# Binding an N-acetyltransferase domain-containing protein

This site on an N-acetyltransferase domain-containing protein poses a problem of mixed chemistry. Aromatic and aliphatic side chains lie beside acidic groups and exposed backbone, so a binder has to cover greasy surfaces without stranding polar atoms that give up water when it arrives.

Target sequence: MLDIRRASRHDALQTYAIRRQAILWQCTEAYDVALAQAWADVPFTEGYAALVAEHFHLACMGDTIVATGMLDLRSGELGALFVLPAFMGRGIARAMVEHLEGIARAEGLEAVNLDSTLNAAAFYRRCGYIGDALSVYQSPFGLELSCIPMRKVLVEV

Starting design, a 63-residue minibinder: MLEEVIAIIEELRGRKSPIEVFEFLMRVFSHGIISSEELEEILRRYPEYAIMYRQLMKGWYIN

Backbone model:
């Protein structure tokens, strides 16, 4: 049975491990292998751990954390949606998106935005997100990752 | 340790590029020499490093 809960700071290393595994599993068809490895290997920092404590949710099967997702309620940004490779293809990513959108609606957000990897854009379109413009994330250290900014309006007219 | 780190930043700024100084700041932060609150204070004093930090942190959001 899948259960979704808030993360705490002590979950940060495990979320980082899930992120790394998911990136290396699912991004190497859309990105050069060296780029995917560099992005997966961005160092763990206290700044990341703070994001986990403040914004992350965990999808759990029993005592096993199988996926992450974050919602930043101030910016309306959905991010860090990663599923352990062994648990992919079971609707877990969609369940997390729906959970986070439920929180966004309950908190009065009119829309959710995200930056999708190239490989994930089709998934987000099926979840109702709109966006097809190519953008590039540039880290200060020279990592360049192509992405697609996307947005979903949550309010009904 | 905040004022000591700031003194080192000022010395480095005289002879190192902005990205090299930012790398030093990130090393100091990642090793726990300064706290999150001390980092925020330094970033308030140095907008160019604040820009670099926001840029770095955005990477964690990508899906």

The complexes described here are computer models, and every binding outcome is a prediction drawn from them, with nothing measured. Each step makes substitutions in the binder and compares the result with the working design, the best one so far.

## Helix 2 and the target's Pro140–Phe141 loop

Step 1. Does the F22L, E23K variant bind the target less well than the working design, here the starting sequence?

Prediction: Yes, far less well. In helix 2 of the binder, Phe22 rests on target Pro140 and Phe141, and Glu23 also touches that phenylalanine. The variant removes a ring and reverses a charge. It has no reliable modelled placement, so contacts cannot show which change matters.

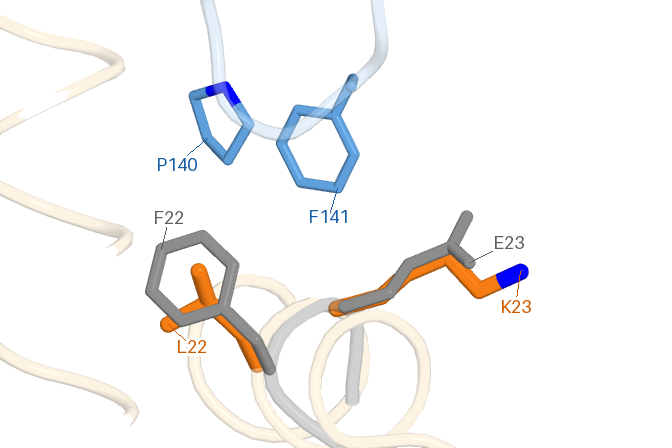
F22L and E23K near target Pro140 and Phe141, overlaid on the earlier pose, with old side chains gray, new ones orange and target residues blue. These views use one predicted model apiece and draw its polar contacts as dashes; some don't hold up in repeat predictions, and the text doesn't count them.

Step 2. In which direction do E23K and G59Q shift affinity?

Prediction: Downward, probably by a lot. Binder Gly59, in helix 4, only grazes target Trp39 and Tyr137, and glutamine adds a polar side chain there. Again the model cannot settle on a complex. E23K is common to both steps, which makes it a suspect.

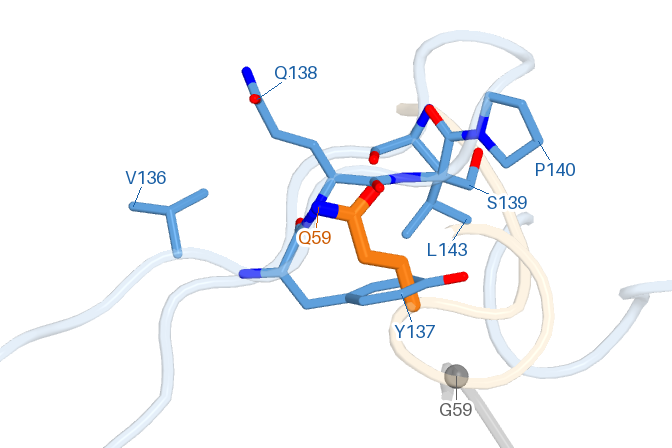
G59Q overlaid on the earlier pose, near target Tyr137, Ser139 and Leu143.

Step 3. Is the E23L, F29M variant worse at binding than the working design?

Prediction: Yes, much worse. Binder Phe29 lies against target Glu46, and methionine trades its flat ring for a flexible chain. Leucine at 23 might seem a natural partner for target Phe141, yet the pair yields no dependable pose.

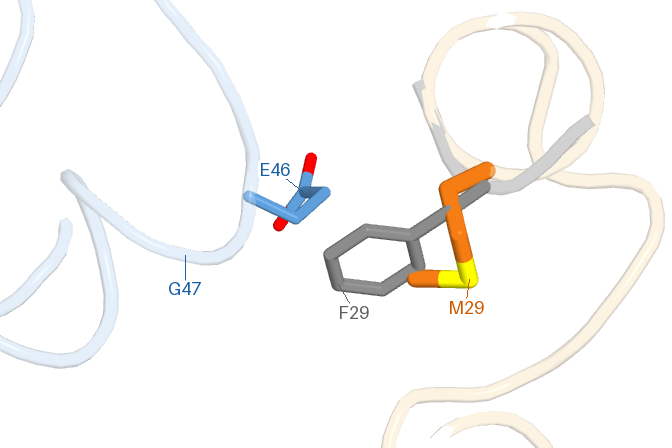
F29M overlaid on the earlier pose, beside target Glu46 and Gly47.

## The binder's C-terminal end and its neighbours

Step 4. Does the S30D, G59Q variant bind less well than the working design?

Prediction: No, it binds better. Binder Ser30 had no lasting contact, whereas Asp30 reaches target Thr45. Gln59 packs against target Val42 and Tyr137, and its backbone hydrogen-bonds to Trp39 and Tyr137. Glutamine plausibly fills space that glycine left empty, though either substitution could supply the gain. Both join the working design, and suspicion in step 2 falls more heavily on E23K.

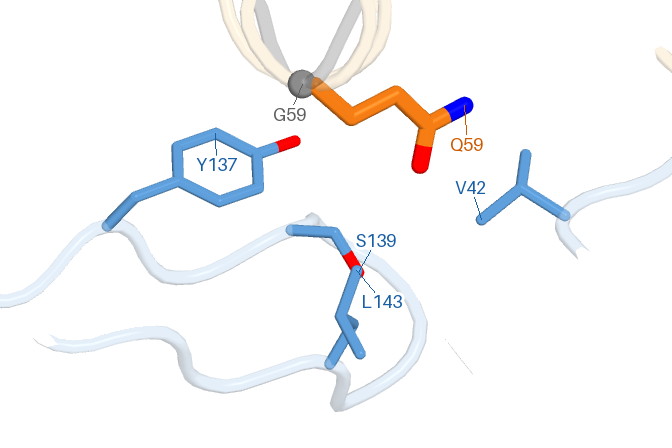
G59Q among target Val42, Tyr137, Ser139 and Leu143.

Step 5. Which way do Q59E and N63D move affinity?

Prediction: Downward, and probably steeply. Both turn an amide into an acid. Asn63, the binder's terminal residue, hydrogen-bonds to target Thr117, Tyr124 and several backbone groups, including those of Ala80 and Leu81. Aspartate loses the amide's hydrogen-bond donor, and either new charge may be costly to bury. With no credible pose for the variant, these remain inferences.

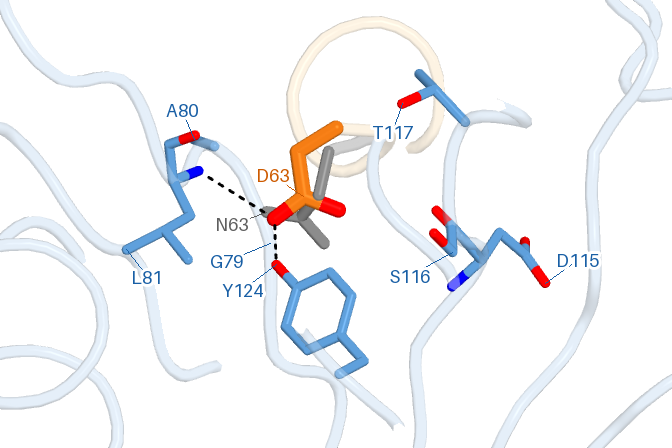
N63D near target Ala80, Leu81, Asp115, Thr117 and Tyr124.

Step 6. Is the I19V, M52L, Y61I variant a worse binder than the working design?

Prediction: No, it is better. Binder Ile61 gives up tyrosine's contact and hydrogen bond with target Asp72, but keeps the packing on Leu51, Met70 and Glu77 and the backbone bond to Ala80. A compact hydrophobic group seems sufficient here. Binder Leu52 sits on target Pro140, which methionine only brushed, while Val19 keeps target Phe141 and loses Pro140. Binder Lys58 also gains a salt bridge to target Glu77. All three substitutions carry forward and share the credit.

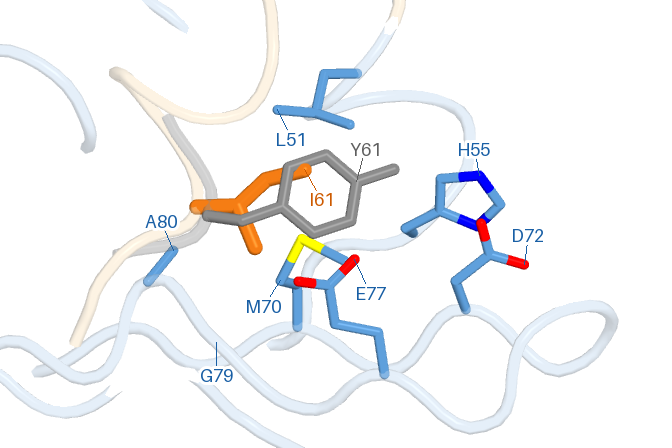
Y61I beside target Leu51, Met70, Asp72, Glu77 and Ala80.

Step 7. Does the F22L, W60Y variant bind less well than the working design?

Prediction: No, it binds better. Binder Trp60 spread across target Tyr16, Arg19, Val42, Pro43, Tyr48 and Leu51. Tyrosine covers less, keeping Val42 and Tyr48, but hydrogen-bonds to Thr45 and the backbone of Pro43. Its hydroxyl may suit this polar edge. Binder Leu22 retains target Pro140 and Phe141, and Val19 regains Pro140. Both substitutions are kept, so F22L is at least tolerable in this setting.

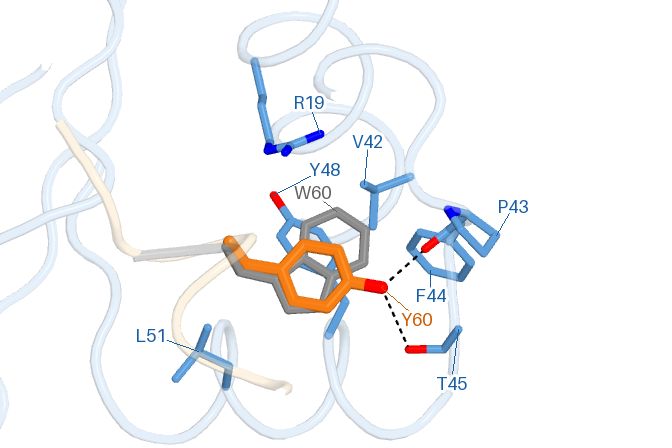
W60Y among target Val42, Pro43, Thr45 and Tyr48.

## The rim around target Glu46 and the adjoining contacts

Step 8. In which direction do S17T, E23K and F29W shift affinity?

Prediction: Downward, likely by a wide margin. Binder position 17, in a loop, makes no steady contact as either residue. Lys23 still touches target Phe141, and Trp29 extends from target Glu46 to Gly47. However, binder Leu22 leaves target Pro140 and Phe141, and binder Asp30 loses its hydrogen bond to the target's Glu46 backbone. Helix 2 may be seated less well.

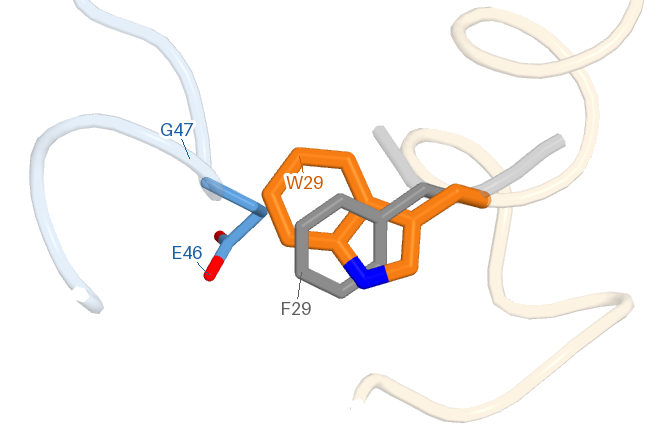
F29W beside target Glu46 and Gly47.

Step 9. Is the F29Y, N63F variant worse at binding than the working design?

Prediction: No, they are comparable. Binder Tyr29 lies on target Glu46 as phenylalanine did. Binder Phe63 loses asparagine's hydrogen bonds to target Leu81 and Thr117, keeps its backbone bonds to Asp115 and Tyr124, and adds packing on Gln26, Cys27 and Ala120. The ring's packing may offset the lost bonds. The working design stays as it is.

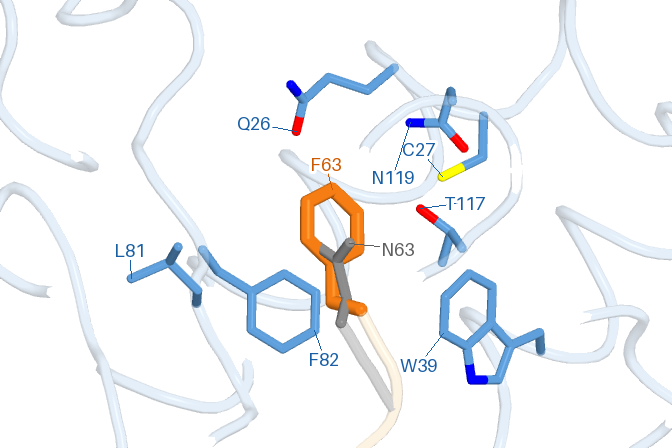
N63F among target Gln26, Cys27, Phe82 and Thr117.

Step 10. Does the F29V, Y53F, Y60L variant bind less well than the working design?

Prediction: Yes, far less well. The binder loses rings at 29 and 60, along with the hydroxyl of Tyr53, a residue that scarcely reaches target Gly47. Leucine cannot make the side-chain hydrogen bonds of binder Tyr60. That is a plausible cause, but no trustworthy complex emerges to check it against.

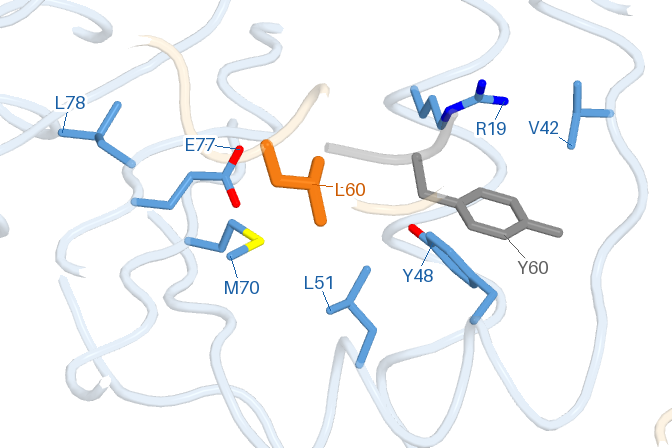
Y60L overlaid on the earlier pose, near target Val42, Tyr48 and Leu51.

Step 11. Which way do E23K and F29W, without S17T, move affinity?

Prediction: Downward, probably sharply. The binder shifts on the target. Lys23 keeps target Phe141, but Trp29 leaves target Glu46 and only skims Pro43 and Phe44. Binder Ile61 loses target Leu51, and Asn63 loses its backbone bond to target Leu81. S17T is therefore not needed for the drop in step 8.

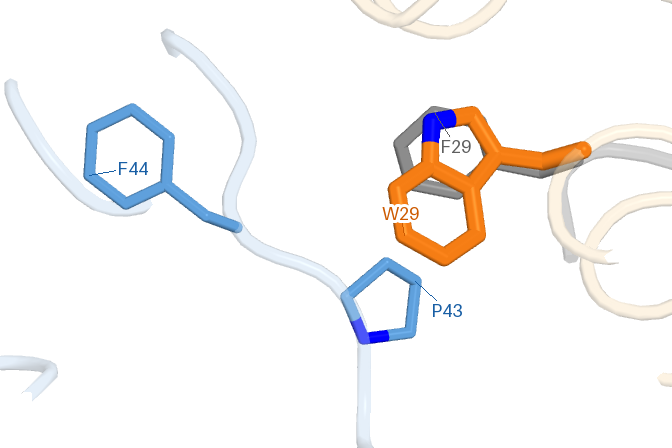
F29W near target Pro43 and Phe44, with the old binder overlaid on the new pose.

Step 12. Is the E23A, L56A variant a worse binder than the working design?

Prediction: Yes, much worse. Both alanines still touch target Phe141, and Ala56 keeps target Pro140, but the backbone hydrogen bond from binder position 56 to target Tyr137 disappears. Binder Leu22 also slips off target Pro140. Methyl groups probably cover this hydrophobic loop too thinly.

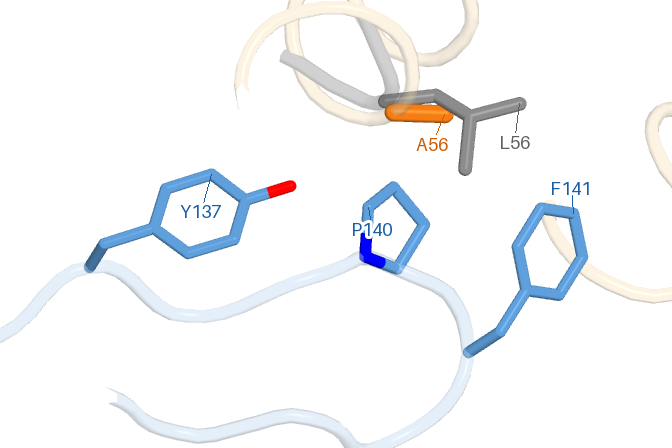
L56A beside target Tyr137, Pro140 and Phe141.

## Helix 4, the tail and the surrounding surface

Step 13. Does the Q55Y, Y60V variant bind less well than the working design?

Prediction: Yes, far less well. Binder Gln55 packs on target Tyr137 and Pro140 and hydrogen-bonds to the backbone of Gln138. Tyrosine replaces its amide with a bulky ring, while valine strips position 60 of both ring and hydroxyl. The variant's placement is too uncertain to separate these effects.

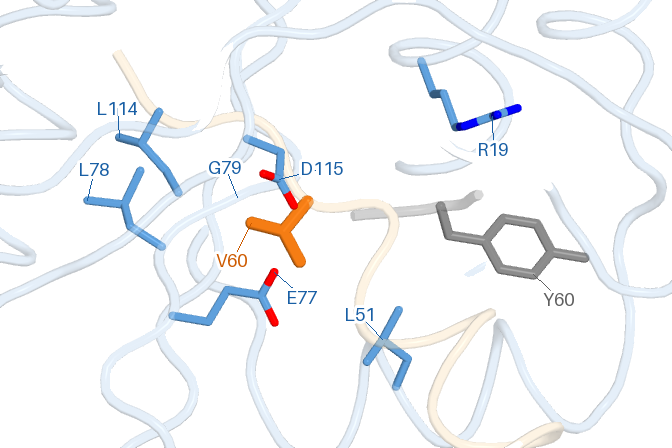
Y60V overlaid on the earlier pose, near target Arg19, Leu51 and Glu77.

Step 14. In which direction do D30Y and N63M shift affinity?

Prediction: Downward, likely a long way. Binder Tyr30 trades aspartate's contact with target Thr45 and bond to the Glu46 backbone for packing on Glu46 and Ala49 and a backbone bond to Arg9. Meanwhile binder Leu22 leaves target Pro140 and Phe141. Binder Met63 packs on target Leu81 and Phe82 but loses the hydrogen bonds to Leu81 and Thr117. Phe63 lost those too with no predicted drop, so the displacement of helix 2 may matter more.

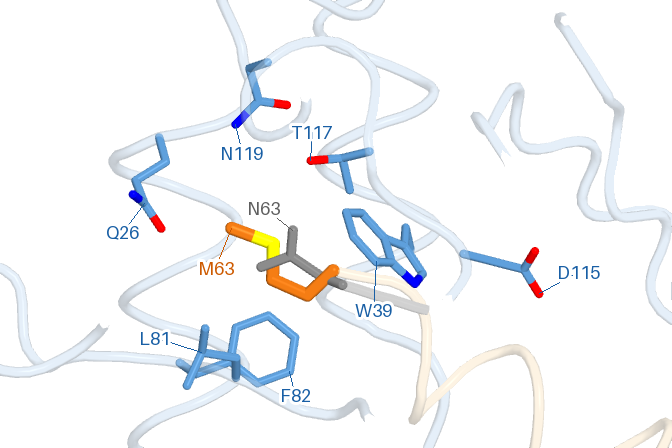
N63M among target Leu81, Phe82, Asp115 and Thr117.

Step 15. Is the L52F, Q55S, K58R variant worse at binding than the working design?

Prediction: Yes, much worse. Binder Phe52 stays on target Pro140, and Arg58 preserves lysine's salt bridges to target Glu77 and Asp115. The shorter Ser55 loses the bond to the target's Gln138 backbone and the packing on Tyr137, while binder Asn63 lets go of target Thr117. These losses may contribute, but no single cause is isolated.

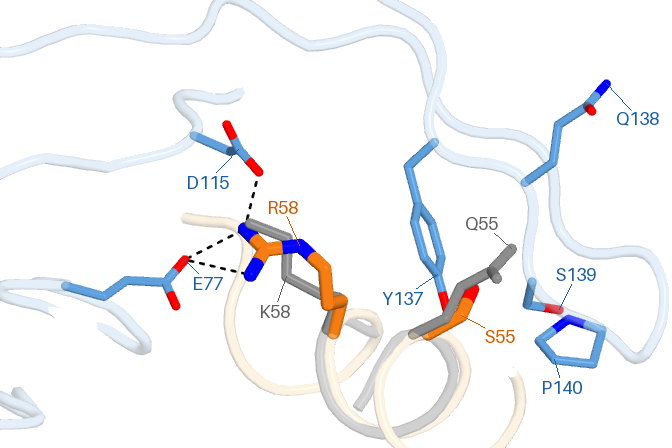
Q55S and K58R near target Glu77, Asp115, Tyr137 and Gln138.

Step 16. Does the E23D, K58A variant bind less well than the working design?

Prediction: Yes, far less well. Binder Asp23 keeps its charge and its contact with target Phe141. Ala58 still touches target Tyr137 but forfeits the salt bridges to Glu77 and Asp115, probably leaving those acids poorly compensated. Shortening position 23 could contribute too.

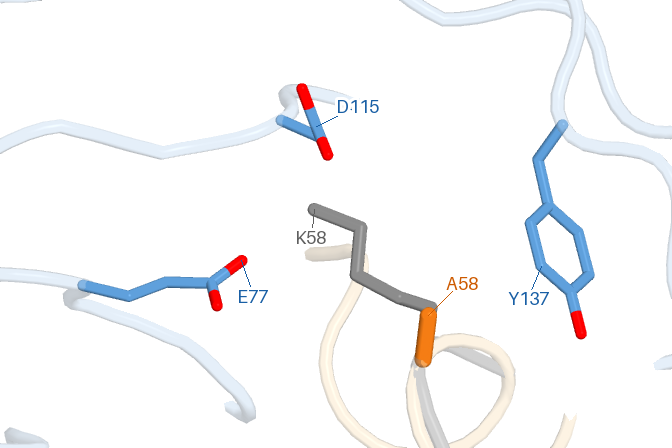
K58A beside target Glu77, Asp115 and Tyr137.

Step 17. Which way do F29H and Y60T move affinity?

Prediction: Downward; affinity likely drops. Binder His29 stays against target Glu46. Thr60 retains only target Tyr48, losing Val42 and the hydrogen bonds to Pro43 and Thr45. Threonine has a hydroxyl, but apparently lacks the reach to place it where tyrosine does.

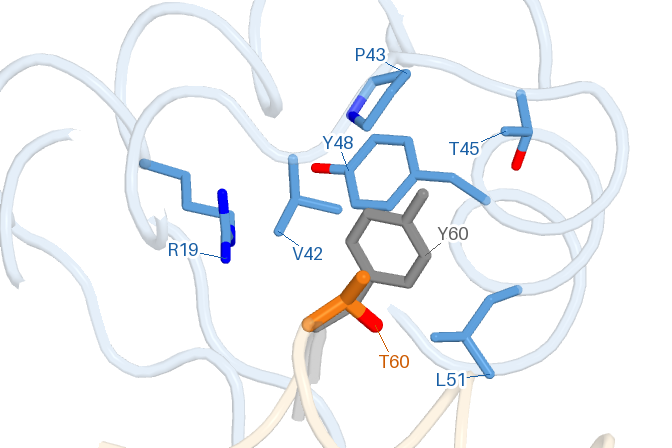
Y60T near target Val42, Pro43, Thr45 and Tyr48.

## What this target wants from a binder

The best design is the one from step 7, carrying I19V, F22L, S30D, M52L, G59Q, W60Y and Y61I. It is predicted to bind far better than the start, with a confidently modelled interface.

Final design: MLEEVIAIIEELRGRKSPVEVLEFLMRVFDHGIISSEELEEILRRYPEYAILYRQLMKQYIIN

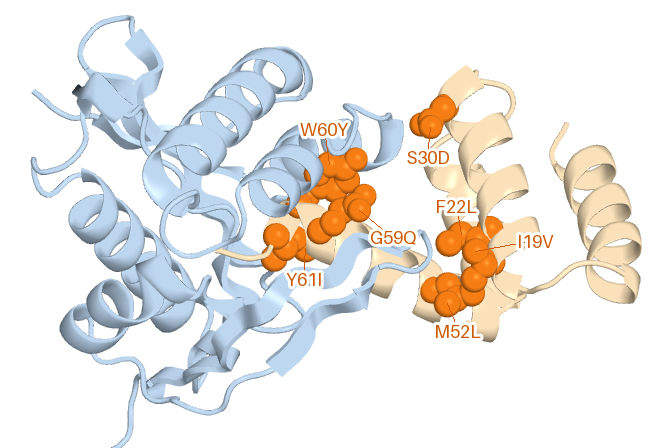
The final complex, with the target pale blue, the binder pale orange and side chains that differ from the start shown as orange spheres.

Substitutions always came in groups, so preferences at single positions are inferences. The predictions favor covering target Pro140 and Phe141 with medium-sized hydrophobic side chains, supplied by binder Val19, Leu22, Leu52 and Leu56. They also favor keeping binder Glu23. Every variant that changes it is predicted to bind much worse, although its modest contact does not explain why. At the rim, binder Phe29 and Asp30 suit target Thr45 and Glu46.

Helix 4 and the tail carry most of the interface. Here the predictions favor glutamines at binder positions 55 and 59 around target Tyr137, and lysine at 58 facing target Glu77 and Asp115. Position 60 appears to need an aromatic ring, with tyrosine adding hydrogen bonds. Isoleucines at 61 and 62 provide hydrophobic packing, and position 63 accommodates hydrogen-bonding asparagine or, alongside F29Y, phenylalanine.

The predictions argue against acids at 59 and 63 together, nonaromatic residues at 60, and combinations that shorten the side chains at 55, 56 or 58. They also disfavor added bulk at 29 or 30 that comes with helix 2 slipping from its place.